Sequence variants of a minibinder against a NIPSNAP domain-containing protein

The target was a NIPSNAP domain-containing protein from Pseudomonadota.

Target sequence: MTTYEMRIYTLKSAEAATAYRKIWIKHIESLKAFGIVTHGVFAVASDPAKVVALVDYPEGVDPKAASDRYMASDLFKADMAGFDFAWLSSVETILLNPETFSPLR

Starting binder sequence: VEEAFRRLFPDAPGLAREVVRELREFARLFREEGRELIRLARRSDVSAVEFLWVALARAESLERRSGGADRRAARRFVRFFERALDRYARLLQ

All structures were predicted, and the effect of each edit was inferred by computation rather than measured.

The first variant changed binder arginine 58 to valine in helix 4, where the arginine had hydrogen-bonded to the backbone of target Ala86. The predicted effect on binding was neutral, and the starting sequence remained the working design. Val58 made no steady contact with the target, suggesting that the hydrogen bond had contributed little in this setting.

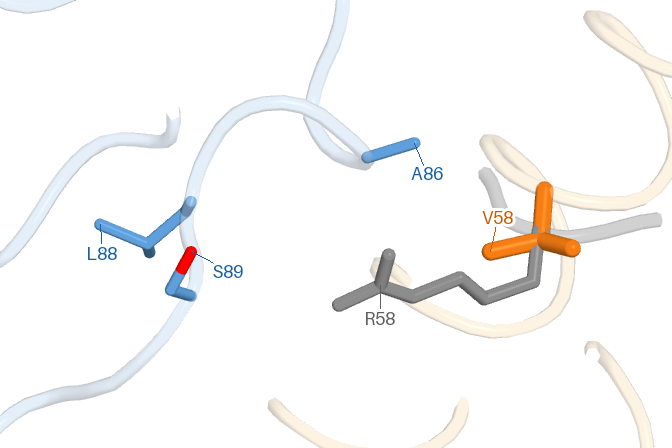
Arginine 58 to valine, with the old side chain in gray, the new one in orange and target Ala86, Leu88 and Ser89 in blue. In every panel, a dashed line is a polar contact in that particular model; some don't hold up in repeat predictions, and the text doesn't count them.

In helix 5, leucine 92 to lysine replaced a side chain that rested against target Asp68 and Arg69. Taken alone, this edit was expected to weaken binding, and it was dropped. The binder could no longer be placed reliably. A charge complementary to target Asp68 apparently did not make up for the leucine's nonpolar surface, perhaps because Arg69 lay next door.

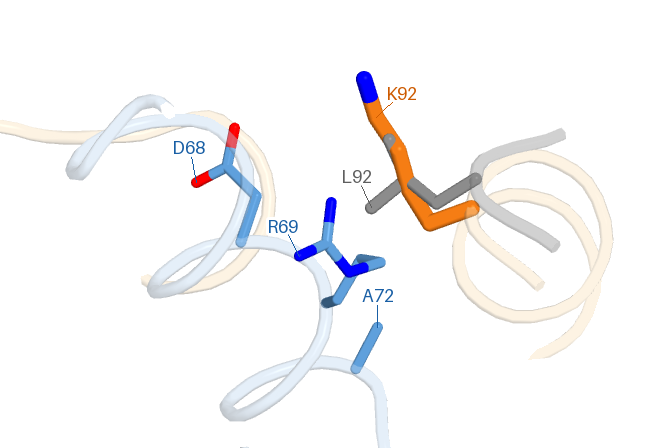
Leucine 92 to lysine, with target Asp68, Arg69 and Ala72.

Tryptophan 53 to isoleucine removed a helix 4 ring that hydrogen-bonded to the backbone of target Met71 and lay against Phe76, Lys77 and Phe85. The prediction was unfavorable for binding, so the working design stood. No dependable arrangement emerged. Isoleucine offers neither a flat ring nor a side-chain hydrogen-bond donor, and either loss could have mattered.

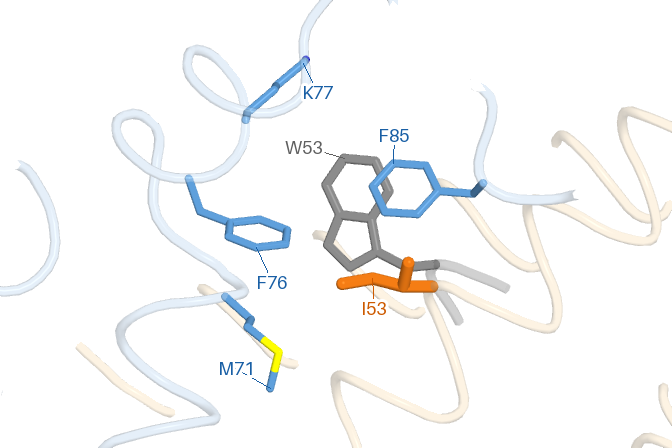
Tryptophan 53 to isoleucine, with target Met71, Phe76, Lys77 and Phe85.

One helical turn along, alanine 57 to leucine enlarged a residue that touched target Phe85 and Ala86. Judged against the working design, the computed effect was a reduction in binding, and alanine stayed. The complex became uncertain, possibly because leucine needed more room than this close approach allowed.

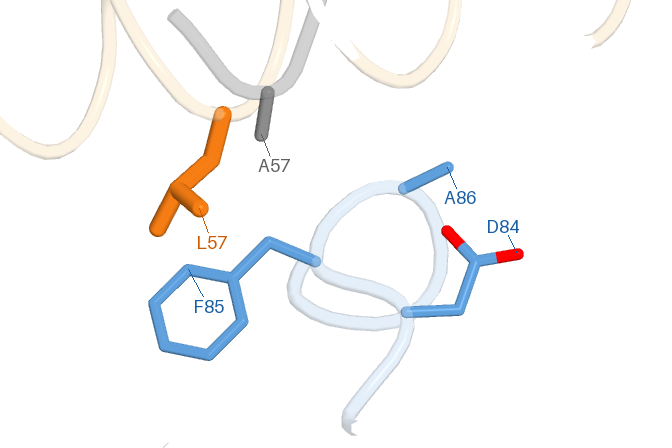
Alanine 57 to leucine, with target Asp84, Phe85 and Ala86.

Leucine 92 to glutamine put an uncharged polar group where the leucine met target Asp68 and Arg69. This variant was predicted to bind less tightly than the working design and was set aside. Its placement was unresolved, but together with the lysine result it suggested that the position needed nonpolar surface despite its charged neighbors.

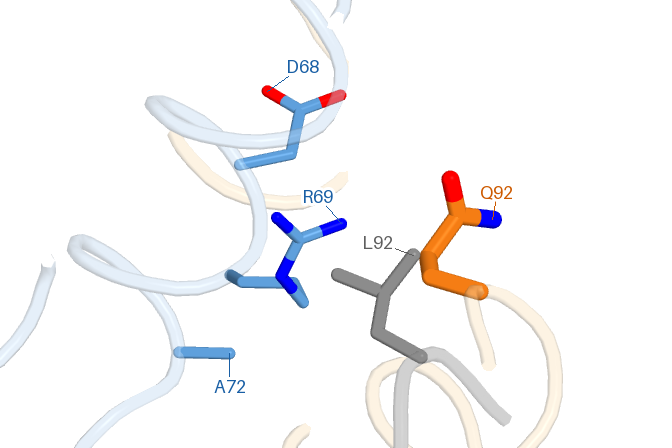
Leucine 92 to glutamine, with target Asp68, Arg69 and Ala72.

The next variant combined glutamate 50 to glutamine and serine 61 to phenylalanine in helix 4 with alanine 89 to valine and leucine 92 to asparagine in helix 5. On the target, the glutamate had touched Met71, the serine had grazed Ala86, the alanine had met Ala72, and the leucine had lain against Asp68 and Arg69. The set was computed to be unfavorable for binding and was not kept. No trustworthy contacts could be read. Another polar residue at position 92 was a plausible cause, though inseparable from the other edits.

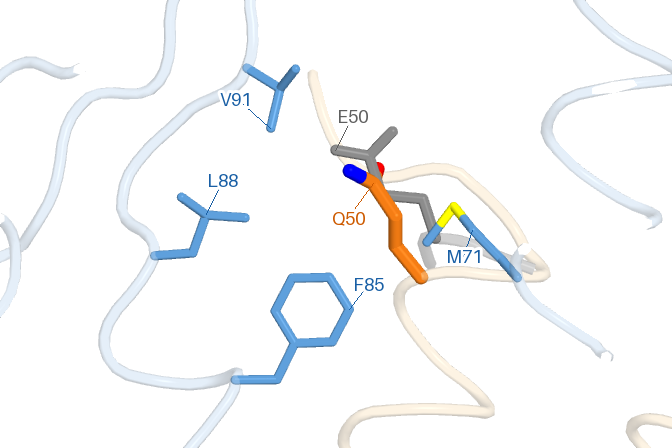
Glutamate 50 to glutamine, with target Met71, Phe85, Leu88 and Val91.

Arginine 64 to tyrosine replaced a helix 4 residue that formed a salt bridge with target Asp84. The modelled effect on binding was neutral, and the working design was unchanged. The salt bridge may have been dispensable, but the variant could not be positioned with confidence, which left that reading in doubt.

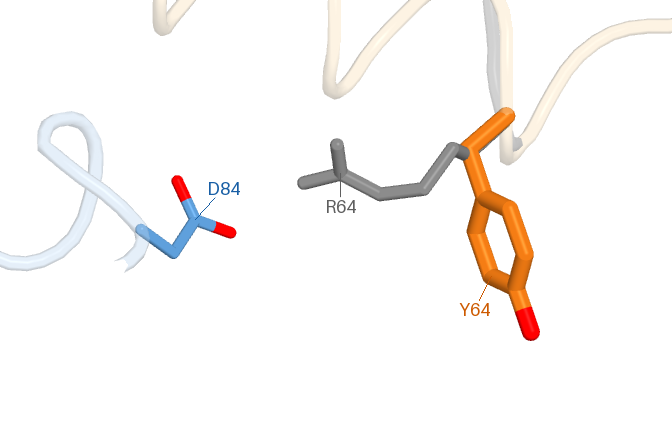
Arginine 64 to tyrosine near target Asp84, with the variant laid onto the earlier design's pose.

Tryptophan 53 to histidine put a smaller ring at the site that bonded to the backbone of target Met71 and touched Phe76, Lys77 and Phe85. Taken alone, this edit was predicted to give far tighter binding, and the variant became the working design. His53 kept the hydrogen bond and the contact with target Phe85. Binder Arg43 lost its bond to the backbone of target Val91, while Asp45, in the binder loop before helix 4, paired backbone to backbone with that valine, touched target Glu92 and bonded to the backbone of Thr93. The smaller ring may have let this loop settle against the target strand.

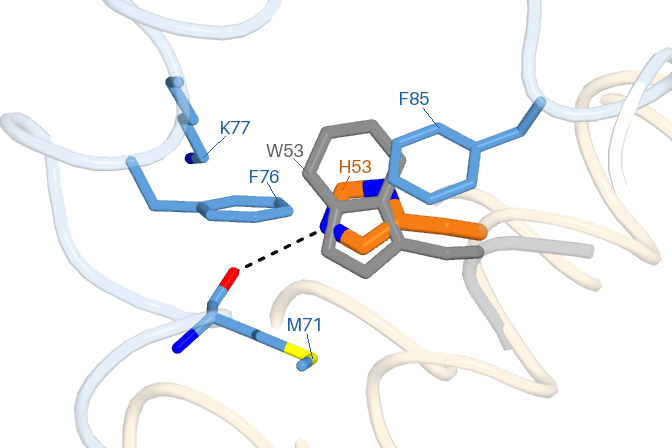
Tryptophan 53 to histidine, with target Met71, Phe76, Lys77 and Phe85.

Aspartate 45 to threonine, valine 49 to arginine, arginine 58 to valine and alanine 89 to methionine were then made together. Binder Asp45 had held the target strand from Val91 to Thr93, and Val49, early in helix 4, had sat against target Asp68, Met71 and Ala72, with a backbone hydrogen bond to the aspartate. Binder Arg58 had reached target Ala86 and the backbone of Leu88, while Ala89 had only brushed target Ala72. The prediction was strongly unfavorable for binding, and none of the edits was kept. The binder had no well-defined position. Crowding at position 49 or disturbance of the loop could have been responsible, but neither was isolated.

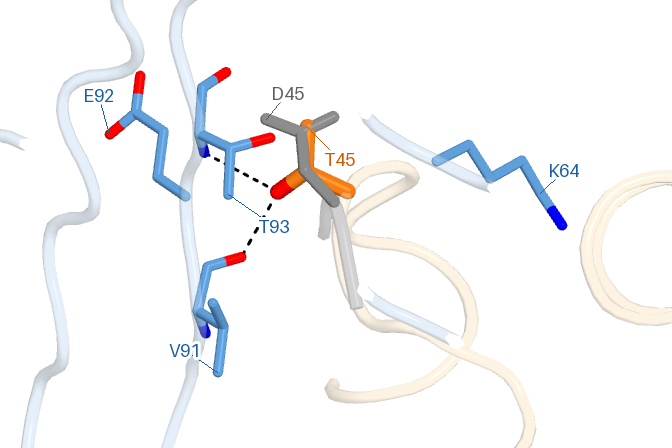
Aspartate 45 to threonine, with target Lys64, Val91, Glu92 and Thr93.

Within helix 4, another variant joined alanine 48 to histidine, glutamate 50 to phenylalanine, histidine 53 to tyrosine and valine 54 to tyrosine. The alanine's backbone had bonded to target Asp68, and the glutamate had formed a salt bridge with target Arg7 while touching Met71. The histidine had engaged target Met71 and Phe85, and the valine Phe85 and Leu88. The predicted effect was a reduction in binding, so the working design stood.

Binder His48 kept the backbone bond, Phe50 met target Met71, Phe85, Leu88 and Val91, Tyr53 lay against target Phe76 and Phe85, and Tyr54 bonded to the backbone of target Ser89. However, the salt bridge, the hydrogen bond from position 53 and the strand pairing of binder Asp45 were gone. The added aromatic contact and new backbone bonds elsewhere apparently did not repay those losses.

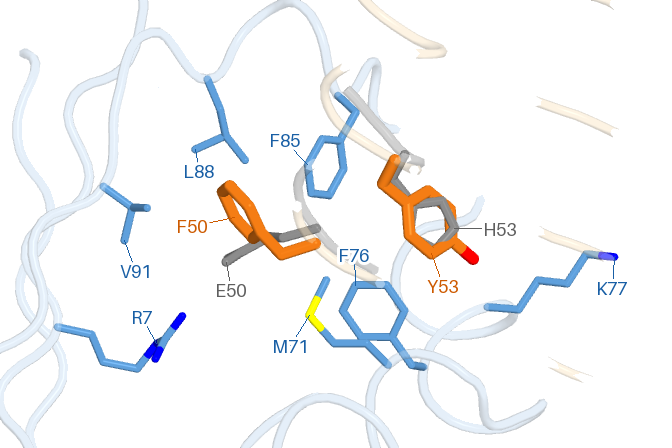
Glutamate 50 to phenylalanine and histidine 53 to tyrosine, with target Arg7, Met71, Phe76, Lys77, Phe85, Leu88 and Val91.

Leucine 40 to aspartate, in helix 3, came with glutamate 50 to aspartate, alanine 57 to methionine and leucine 92 to phenylalanine. In that order, the old residues had skimmed target Ser89 and Ser90, engaged Arg7 and Met71, touched Phe85 and Ala86, and rested on Asp68 and Arg69. This variant was expected to bind far less tightly than the working design and was discarded. It gave no reliable complex. A shorter reach toward target Arg7 might have contributed, as might bulk at position 57, in line with the earlier leucine there.

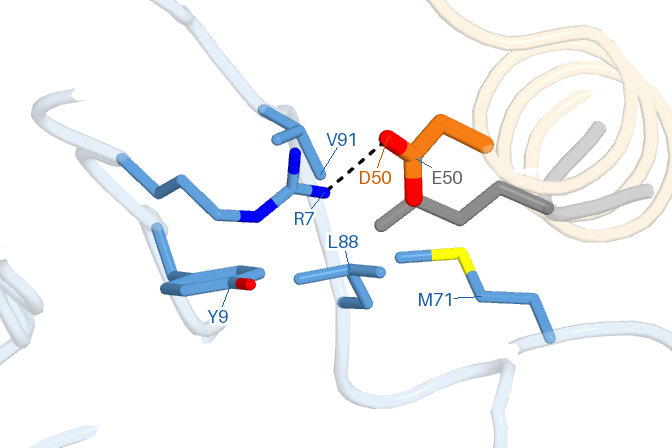
Glutamate 50 to aspartate, with target Arg7, Tyr9, Met71, Leu88 and Val91.

Serine 47 to valine altered a loop residue that hydrogen-bonded to target Asp68. The edit was computed to be favorable for binding and entered the working design. Val47 nestled against target Lys64, Ser67, Asp68 and Met71. Binder Val46 gained contact with target Val91, and binder Tyr88 gained a hydrogen bond to target Asp68, although Val49 no longer leaned on that aspartate. Valine probably covered the target helix better, while the tyrosine supplied a replacement polar partner.

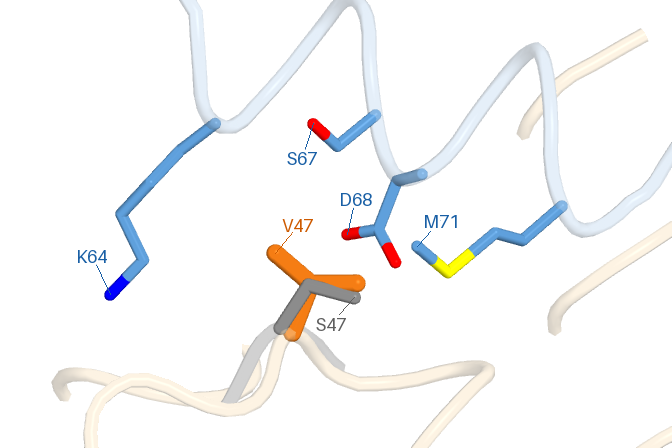
Serine 47 to valine, with target Lys64, Ser67, Asp68 and Met71.

Glutamate 50 to histidine changed only the residue that paired with target Arg7 and touched Met71. Against the working design, the modelled effect was a large reduction in binding, and glutamate was retained. The binder's placement became uncertain. Loss of the negative charge facing target Arg7 was the likeliest reason, consistent with the poorer predictions for every combination that had replaced this glutamate, although the aspartate version had kept the charge on a shorter arm.

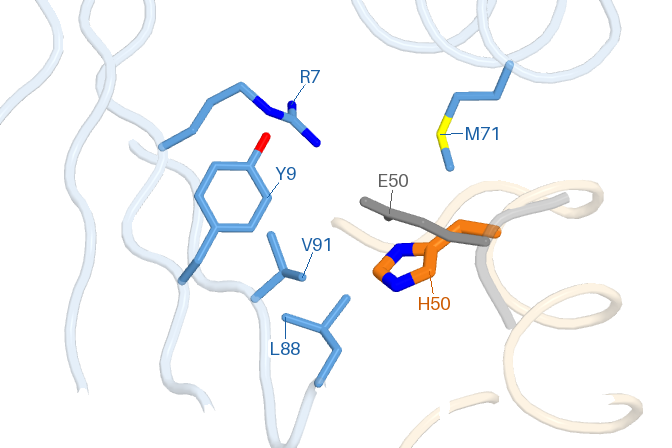
Glutamate 50 to histidine, with target Arg7, Tyr9, Met71, Leu88 and Val91.

Leucine 92 to tryptophan enlarged a side chain that at this stage touched target Asp68. Taken alone, it was predicted to leave binding about as tight as before, and leucine stayed. Trp92 spread across target Ala65, Asp68, Arg69 and Ala72, and binder Ala89 also gained contact with that last residue. The site seemed to have room for a large nonpolar ring without rewarding the extra coverage.

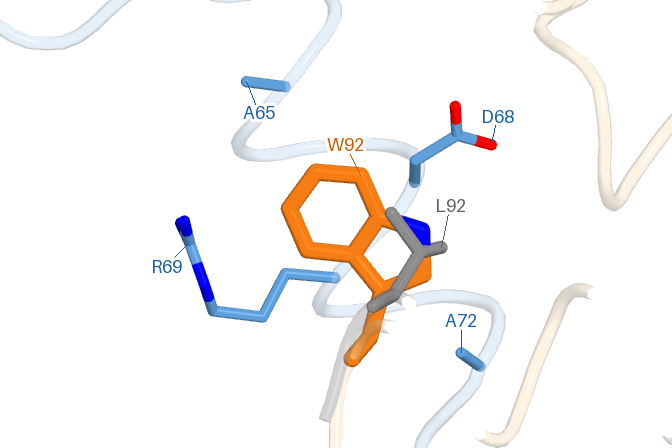
Leucine 92 to tryptophan, with target Ala65, Asp68, Arg69 and Ala72.

Alanine 89 to isoleucine added bulk where the binder only grazed target Ala72. The prediction was neutral for binding, and the edit was not carried forward. Ile89 made fuller contact with target Ala72 while binder Val49 lost its own, so one contact may simply have replaced another.

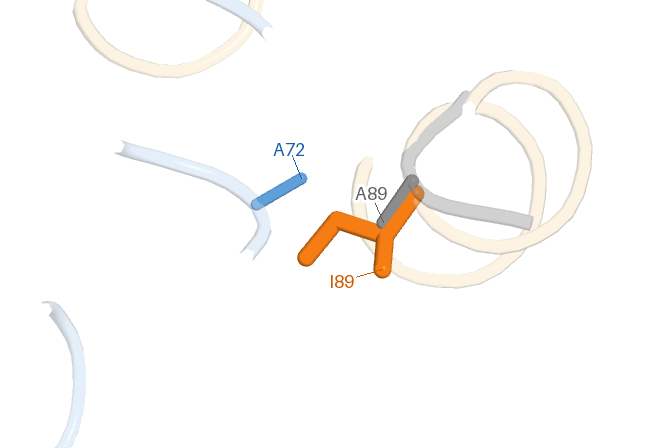
Alanine 89 to isoleucine, with target Ala72.

Aspartate 11 to glycine, in a loop, and arginine 42 to glutamate, in helix 3, were combined with histidine 53 to tryptophan and arginine 58 to tyrosine. The first two residues had no steady target contact, and His53 touched target Phe85. Binder Arg58 met target Ala86 and bonded to the backbone of Leu88, but sat near the like charge of target Lys12. The predicted effect on binding was an improvement, and all four edits entered the working design.

Binder Gly11 and Glu42 likewise made no lasting contact. Trp53 bonded to the backbone of target Met71 and lay against Lys77 and Phe85, while Tyr58 hydrogen-bonded to target Lys12 and still touched Ala86. Binder Val49 regained its packing against target Asp68, and Val47 lost contact with target Met71. Trading repulsion for a hydrogen bond at target Lys12 was a plausible benefit, but no edit could be credited alone. The contacts did not explain why tryptophan, earlier outdone by histidine, fitted this combination.

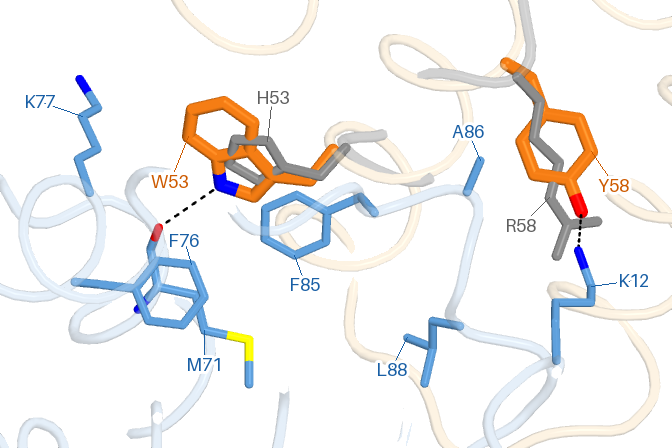
Histidine 53 to tryptophan and arginine 58 to tyrosine, with target Lys12, Met71, Phe76, Lys77, Phe85, Ala86 and Leu88.

Phenylalanine 9 to arginine, in a loop, and arginine 43 to threonine, in helix 3, accompanied valine 49 to arginine and tyrosine 58 to arginine. The first two residues made no consistent target contact. Binder Val49 sat against target Asp68, Met71 and Ala72, and Tyr58 engaged target Lys12 and Ala86. This variant was expected to bind far less tightly than the working design and was rejected.

Binder Arg49 formed a salt bridge with target Asp68 but lost the backbone bond to it, and binder Val47 came away from target Lys64, Ser67 and Asp68. Binder Arg58 bonded to the target backbone but again faced the positive charge of Lys12. A displaced loop and renewed repulsion may have outweighed the new bonds, though the edits were not separated.

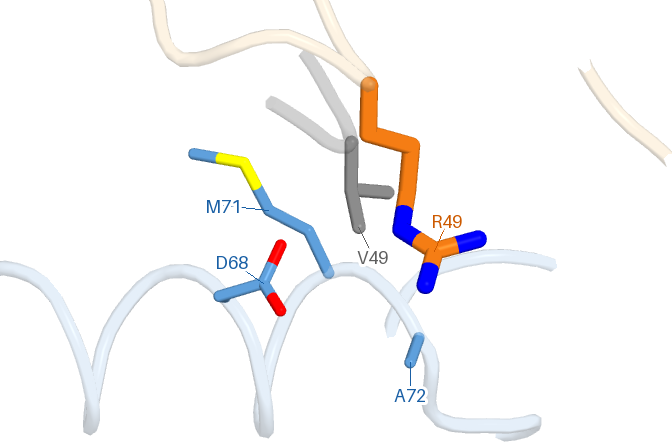
Valine 49 to arginine, with target Asp68, Met71 and Ala72.

The best design overall carried aspartate 11 to glycine, arginine 42 to glutamate, serine 47 to valine and arginine 58 to tyrosine, with position 53 back at its starting tryptophan. It was predicted to bind far better than the starting design, and its interface was modelled with confidence.

Best design sequence: VEEAFRRLFPGAPGLAREVVRELREFARLFREEGRELIRLAERSDVVAVEFLWVALAYAESLERRSGGADRRAARRFVRFFERALDRYARLLQ

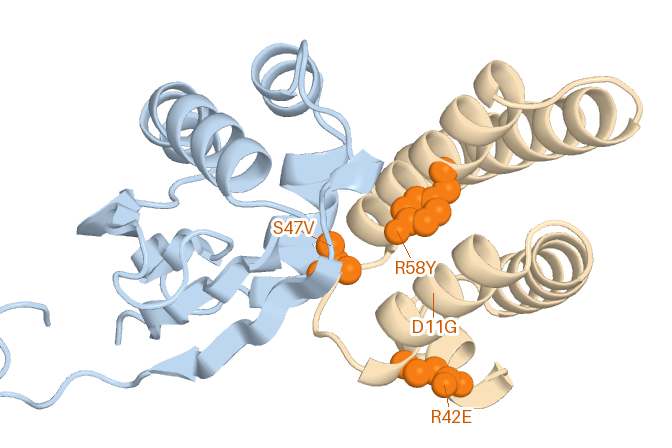
The whole final complex, with the target in pale blue, the binder in pale orange and the side chains that differ from the start as orange spheres.

The predictions favored a binder that held this target through helix 4 and the loop before it. In the loop, that meant Asp45 paired with the target strand at Val91 to Thr93 and a small nonpolar valine at 47 against the target helix. In helix 4, it meant backbone bonds from positions 48 and 49 to target Asp68, compact side chains at 49, 54 and 57, and a glutamate at 50 to reach target Arg7. Position 53 suited histidine or tryptophan, rings able to donate a hydrogen bond to the backbone of target Met71 while touching Phe85. An uncharged hydrogen-bonding tyrosine at 58 appeared to suit target Lys12, though it was seen only in combination. In helix 5, Tyr88 bonded to target Asp68, and a nonpolar leucine at 92 was sufficient.

The predictions argued against replacing binder Glu50, against isoleucine at 53, against bulk at 57 and against polar residues at 92. On the weaker evidence of combined edits, they also disfavored arginine at 49. Larger side chains at 89 or 92 added contact without any predicted gain in binding.